# Design review: a minibinder for an Alishewanella Hpt sensor hybrid histidine kinase

Target kinase, possibly a single domain: MSQACTELAILDLAILIEMYGDDSRETLESALSGFLAAAPPYIQSIKEASARRDLPALSAAAHSLKGIAALTGATQLAALCRQLELAARNADEHALAPLLVTFSDCWQQLQQQLRQQLKQLGVAGV

Starting binder, 66 residues: MSEKDKKVLKEKLVWLIKNPDITADEIREELSGESEEVVEVVLQVKEYPDNDEDEEMREFLKKVRQ

Computed backbone of the complex, before any changes:
Amino acid sequence: MSQACTELAILDLAILIEMYGDDSRETLESALSGFLAAAPPYIQSIKEASARRDLPALSAAAHSLKGIAALTGATQLAALCRQLELAARNADEHALAPLLVTFSDCWQQLQQQLRQQLKQLGVAGV
Amino acid sequence: MSEKDKKVLKEKLVWLIKNPDITADEIREELSGESEEVVEVVLQVKEYPDNDEDEEMREFLKKVRQ
């Protein structure tokens, strides 16, 4: 029995804190800002690979994004990247279309939450 | 794991976020000055990309930090 990806948290800070063993502002800010800076090129690569039907490129970009999403506590995005990776490897284009829609919605929500968290961390400082 | 190694490990896990495509060979080269224990932990975390196994990775990191 698998969970629907949309039931997973967009951003789960408890997972992030557990991954790094540290809840300091410095750690949270570094991980979240690092992800926000690193993720967009892979988001774009997934979109471009999909548009040209380059399934190996889609799978590779999804794999890379999955790794850093998991390290950041972006659990819903990580699960969607895993499903994109597997669908692309299996050439399951029927599954890819709805996954890409859900993936894009998830990314939009995640960007909003990341920016909100970083703003709160910066304001709470000093 | 020493306290120095724990601090380095934290820093290098954040570094992995910033370097999504880094290879095992590149990790070994970049971390050549660090203890073998730190290098091996970073390599294992890099190989845990599966979301279904996130709890195992967290438990692994907890044990290493003891």

The site is mostly helical. Target Met19, Tyr20, Phe35, Ile68 and Leu71 offer nonpolar surface, Tyr42 and Ser64 offer hydrogen bonds, and Glu18, Asp22, Lys66 and Arg82 add charge.

All structures and shifts in binding here are computed rather than measured. Each step changes the template, meaning the best binder so far.

## Lysine 18 to phenylalanine

Lys18, in the binder's first helix, rests against target Gly34. If tested, this variant should come out far behind the template. No reliable complex is predicted; the rigid ring may not fit so close to the target's backbone.

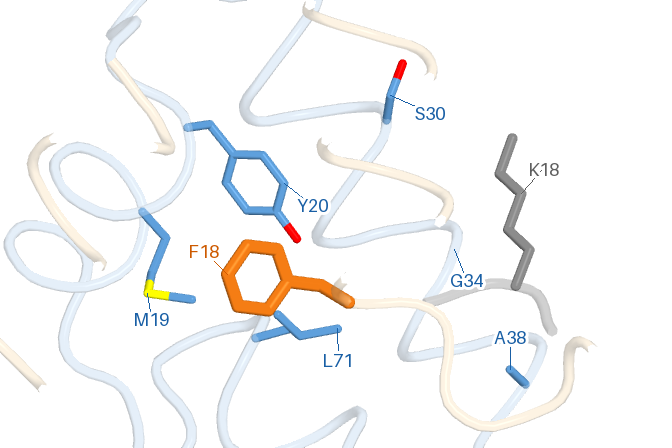
Lysine 18 (gray) to phenylalanine (orange), overlaid on the template's pose, with target Ser30, Gly34 and Ala38 (blue). Each close-up shows one of several predicted models, with close polar atoms joined by dashes; the text follows the consensus of the predictions, so the two can differ.

## Aspartate 21 to methionine, arginine 58 to lysine

Binder loop residue Asp21 hydrogen-bonds to target Tyr42 and Ser64. Arg58, in the binder's fourth helix, touches target Ile15 and Met19 and salt-bridges Glu18. Where both changes are made, predicted affinity drops sharply. No dependable binding mode emerges. Methionine cannot replace the carboxylate's hydrogen bonds, though either change could be responsible.

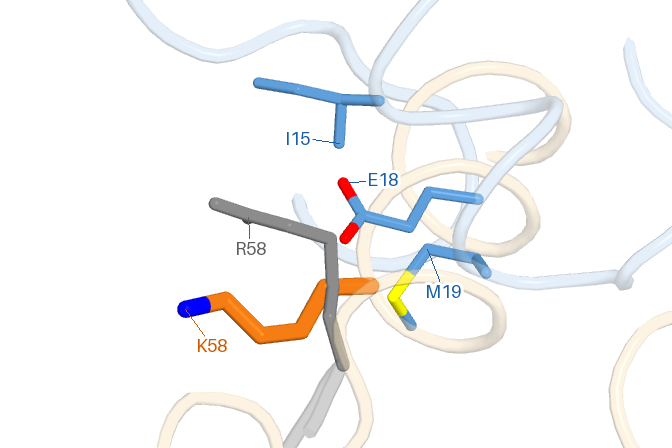
Arginine 58 to lysine, overlaid on the template's pose, with target Ile15, Glu18 and Met19.

## Proline 20 to glutamate, asparagine 51 to phenylalanine

The binder's loop Pro20 contacts target Tyr42 and Ile68, and its third-helix Asn51 meets target Ala79. Per the model, this pair probably impairs recognition severely. The binder's placement becomes uncertain, possibly in part because a charge now faces nonpolar surface.

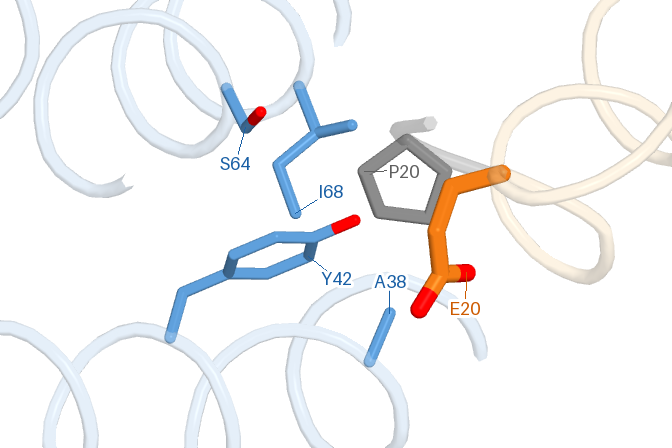
Proline 20 to glutamate, with target Tyr42, Ser64 and Ile68.

## Lysine 10 to tryptophan

Lys10, in the binder's first helix, salt-bridges target Asp22 and touches Thr27. The variant is expected to associate far less readily than the template. It has no trustworthy docked structure; losing the charge pair and adding bulk may both matter.

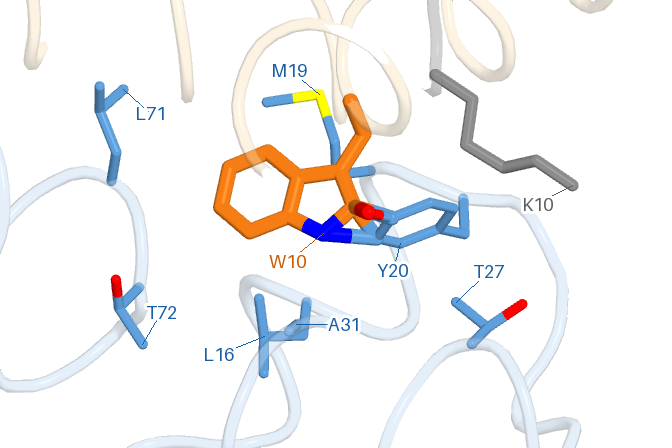
Lysine 10 to tryptophan, with target Met19, Tyr20 and Thr27.

## Proline 49 to phenylalanine, aspartate 52 to asparagine

The binder's third-helix Pro49 touches target His63 and Lys66, while its loop Asp52 salt-bridges target Arg82. The computed verdict on this pair: probable improvement. Both changes enter the template.

Phe49 lies against target Gly67, Ile68 and Leu71, and its backbone hydrogen-bonds to Lys66. Asn52 also bonds to that lysine, and binder Asp54 gains a salt bridge with it. Added nonpolar contact and this polar network plausibly outweigh the lost bridge, but neither change can be credited alone.

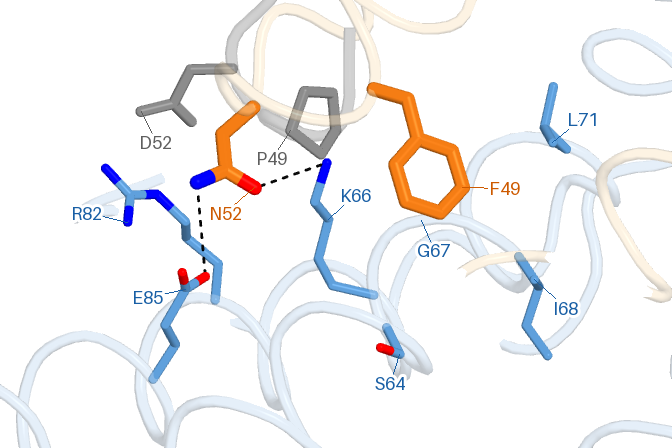
Proline 49 to phenylalanine and aspartate 52 to asparagine, with target Lys66, Ile68, Leu71 and Arg82.

## Aspartate 50 to histidine, arginine 65 to tyrosine

The binder's third-helix Asp50 grazes target His63, and its fourth-helix Arg65 hydrogen-bonds to the backbone of target Glu18, Met19 and Tyr20. The modelled interaction loses considerable strength against the template. His50 bonds to target His63, and Tyr65 retains the bonds to target Met19 and Tyr20. These contacts do not explain the loss.

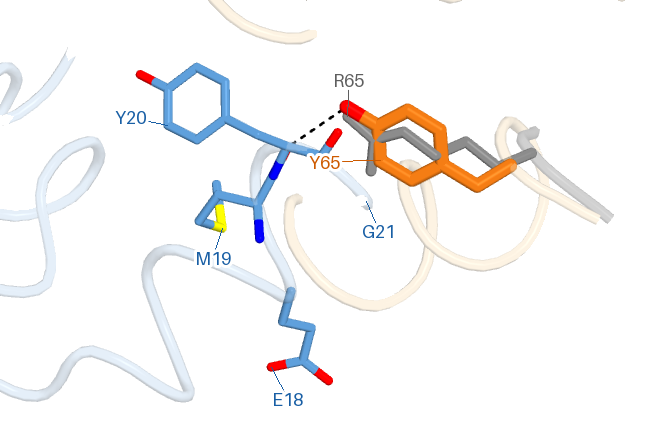
Arginine 65 to tyrosine, with target Glu18 through Gly21.

## Lysine 10 to arginine, leucine 13 to asparagine

Both first-helix binder residues touch target Tyr20, and Lys10 also bonds to target Asp22 and Thr27. If tested, the pair should finish well behind the template. Arg10 loses the salt bridge and hydrogen bond despite keeping the charge, while Asn13 sets a polar amide against target Tyr20. Either could be costly.

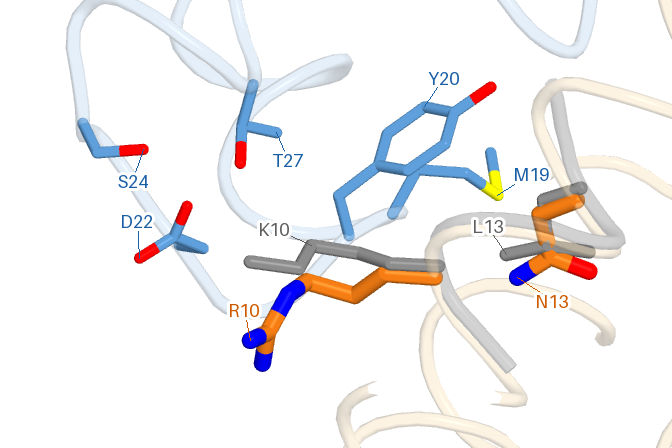
Lysine 10 to arginine and leucine 13 to asparagine, with target Tyr20, Asp22 and Thr27.

## Proline 20 to alanine, aspartate 21 to asparagine

Binder Pro20 nestles against target Tyr42, Ser64 and Ile68, and binder Asp21 hydrogen-bonds to the first two. With these changes, computed affinity falls steeply. Asn21 keeps both bonds, but Ala20 reaches only target Tyr42. Reduced packing, a looser loop or the missing charge may be responsible.

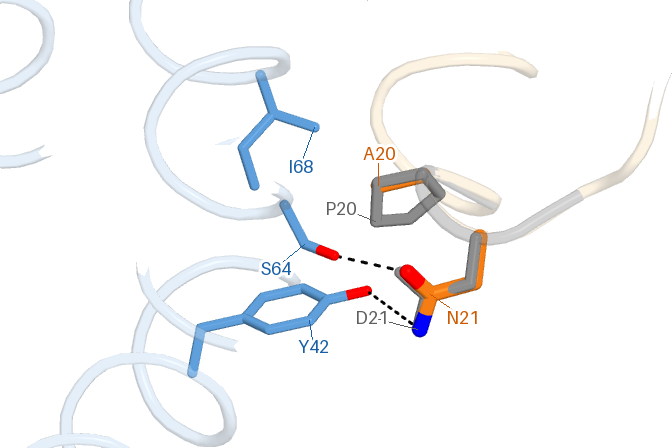
Proline 20 to alanine and aspartate 21 to asparagine, with target Tyr42, Ser64 and Ile68.

## Arginine 65 to leucine

Near the binder's C-terminus, Arg65 bonds to the target backbone and touches target Tyr20 and Gly21. According to the model, leucine probably enhances recognition, and it joins the template.

Leu65 contacts only target Tyr20, while binder Val14 and Lys18 pick up target Ala31 and Gly34, respectively. Nonpolar packing may be worth more here than hydrogen bonds that compete with water.

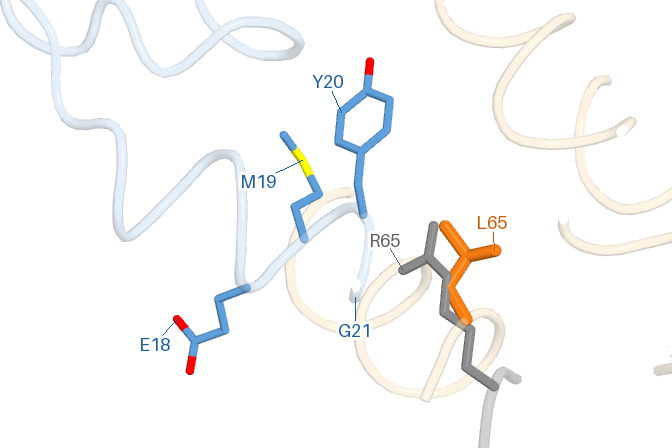
Arginine 65 to leucine, with target Glu18 through Gly21.

## Leucine 13 to tyrosine

Binder Leu13 leans on target Tyr20. The tyrosine variant is predicted to associate much less readily than the template. Tyr13 adds contacts with target Met19 and Leu71, including a hydrogen bond to the latter's backbone, but binder Lys10 loses its bridge to target Asp22. The larger ring may shift the first helix.

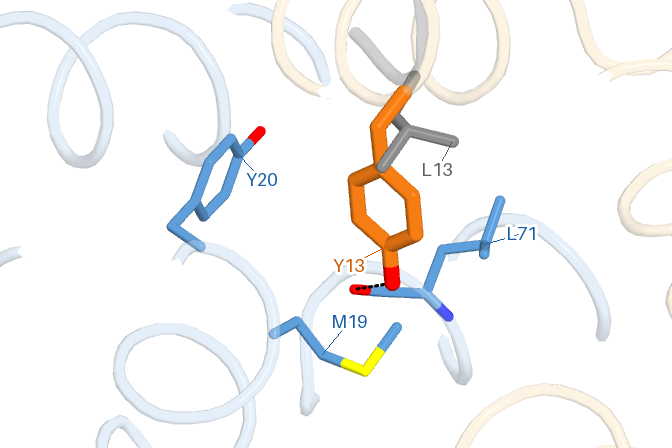
Leucine 13 to tyrosine, with target Met19, Tyr20 and Leu71.

## Aspartate 21 to leucine, leucine 65 to histidine

Binder Asp21 bonds to target Tyr42 and Ser64, and binder Leu65 touches target Tyr20. The forecast for this pair: probable impairment, and a large one. Leu21 only brushes those two partners, while His65 bonds to the backbone of target Met19 and Gly21. Losing the loop's hydrogen bonds and the favorable leucine could both contribute.

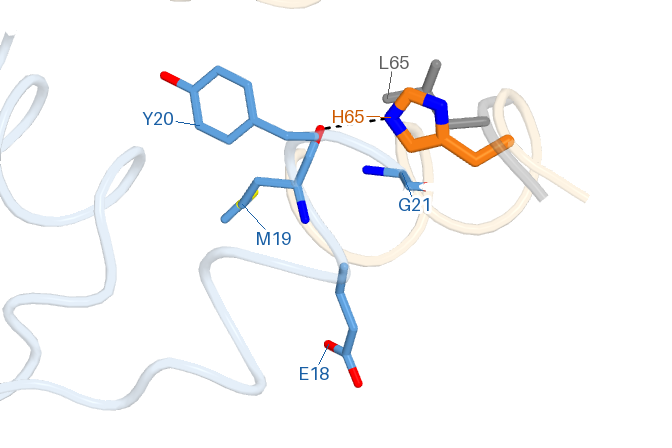
Leucine 65 to histidine, with target Glu18 through Gly21.

## Lysine 10 to proline

Binder Lys10 contacts target Tyr20 and pairs with Asp22. The variant's predicted interaction is far weaker than the template's. No convincing complex forms in the model, probably because proline removes the charge and may distort the helix.

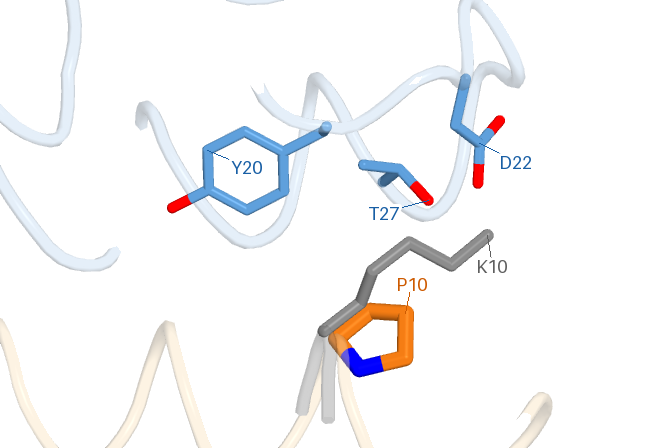
Lysine 10 to proline, overlaid on the template's pose, with target Tyr20, Asp22 and Thr27.

## Isoleucine 17 to leucine

Ile17, in the binder's first helix, sits among target Ala31, Gly34, Phe35 and Leu71. Put to the test, leucine should trail the template by a wide margin. It trades target Ala31 for Ile68. That modest difference hardly explains the loss, but the pocket may need isoleucine's particular branching.

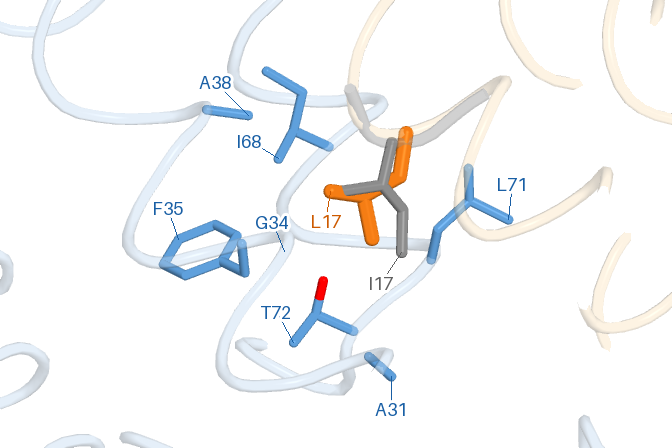
Isoleucine 17 to leucine, with target Ala31, Phe35, Ile68 and Leu71.

## Isoleucine 17 to alanine

Binder Ile17 occupies that same nonpolar pocket. Where alanine replaces it, expected affinity declines greatly. Ala17 touches only target Leu71, so a methyl group probably leaves the pocket underfilled.

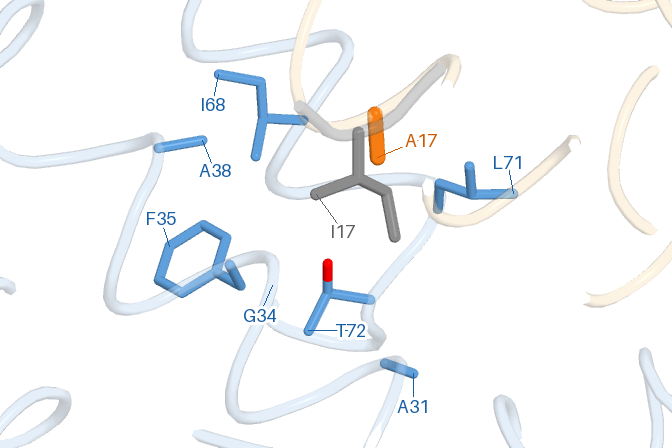
Isoleucine 17 to alanine, with target Ala31, Gly34, Phe35 and Leu71.

## Leucine 13 to methionine

Binder Leu13 has target Tyr20 as its only partner. Per the model, methionine probably leaves recognition intact, and the template keeps leucine. Met13 makes the same contact, suggesting that a nonpolar chain of similar size suffices.

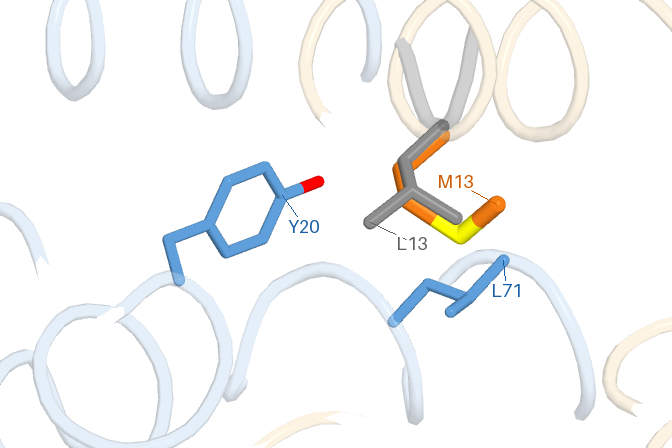
Leucine 13 to methionine, with target Tyr20 and Leu71.

## Phenylalanine 49 to leucine

Binder Phe49 spans target Ser64, Gly67, Ile68 and Leu71. The leucine variant is predicted to associate more readily, and becomes the template.

Leu49 touches target Leu71, and its backbone hydrogen-bonds to target Lys66. The smaller side chain may let the helix settle more comfortably, though the reduced packing offers no clear explanation.

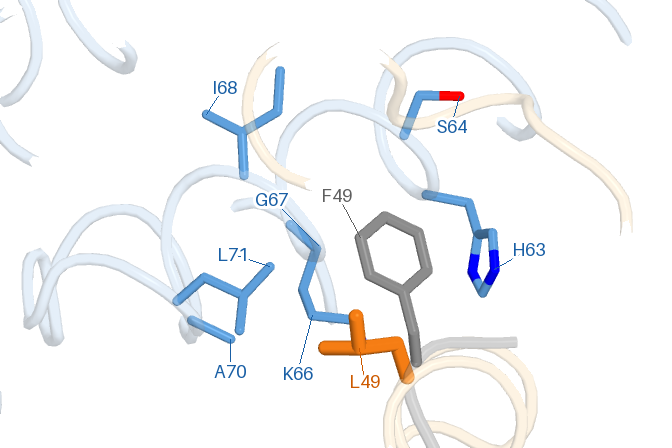
Phenylalanine 49 to leucine, with target Lys66, Gly67, Ile68 and Leu71.

## Leucine 13 to methionine, alongside Leu49

Binder Leu13 still rests on target Tyr20. The prediction for methionine here: a probable wash, so leucine stays. Met13 preserves the contact, and binder Met57 gains one with target Met19, apparently to little effect.

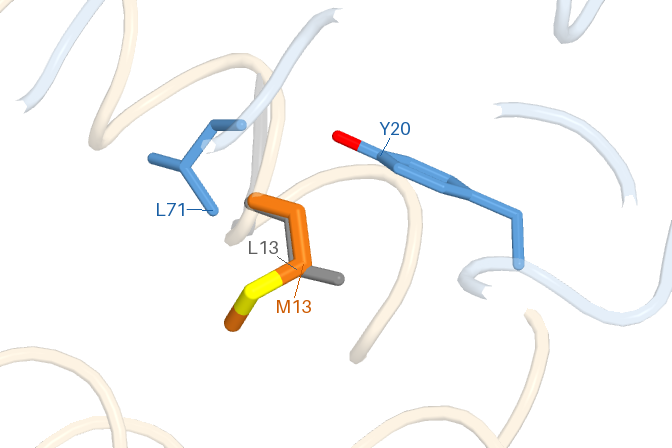
Leucine 13 to methionine, beside target Tyr20 and Leu71.

## Leucine 13 to arginine, methionine 57 to phenylalanine

The binder's Leu13 meets target Tyr20, and its fourth-helix Met57 meets target Ala70 and Leu71. The computed interaction loses a great deal of strength against the template. The binder cannot be placed reliably. Charge at a nonpolar contact or crowding by the ring could each account for this.

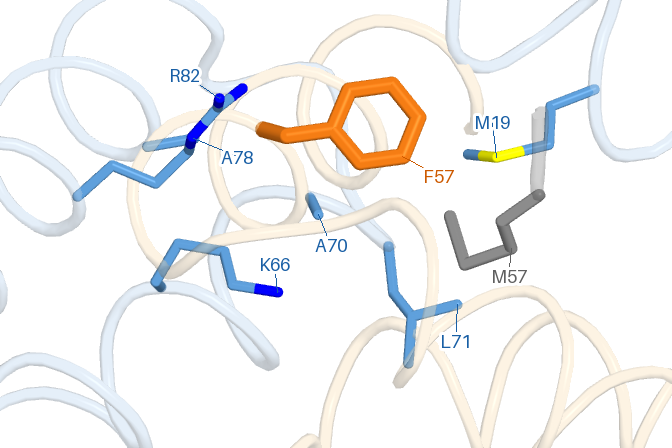
Methionine 57 to phenylalanine, overlaid on the template's pose, with target Met19, Ala70 and Leu71.

## The resulting design

The best design carries proline 49 to leucine, aspartate 52 to asparagine and arginine 65 to leucine. It is predicted to bind far better than the starting binder, with a confidently modelled interface.

Final sequence: MSEKDKKVLKEKLVWLIKNPDITADEIREELSGESEEVVEVVLQVKEYLDNNEDEEMREFLKKVLQ

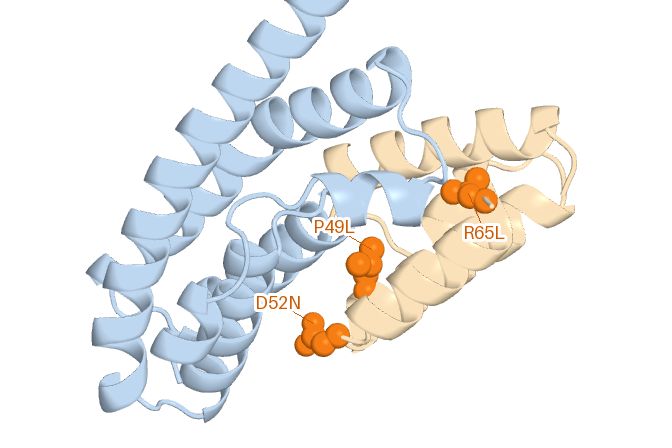
The final complex, with the target pale blue, the binder pale orange and side chains that differ from the start as orange spheres.

## What this target wants

In the binder's first helix, the predictions favor lysine at 10 for target Asp22, leucine or methionine at 13 for target Tyr20, and isoleucine at 17 for the pocket by target Phe35. They also support keeping binder Pro20 and Asp21 against target Tyr42 and Ser64, although that evidence comes only from paired changes.

Further along the binder, they favor leucine at 49 against target Leu71 and at 65 against target Tyr20. Binder Asn52 ends up hydrogen-bonded to target Lys66 and Glu85, but its own contribution is never isolated.

They disfavor the aromatic replacements tried at binder positions 10, 13 and 18, proline at 10, and reshaping or shrinking Ile17. Extra contacts alone do not ensure better predicted binding; moderately sized side chains that fit appear to matter more.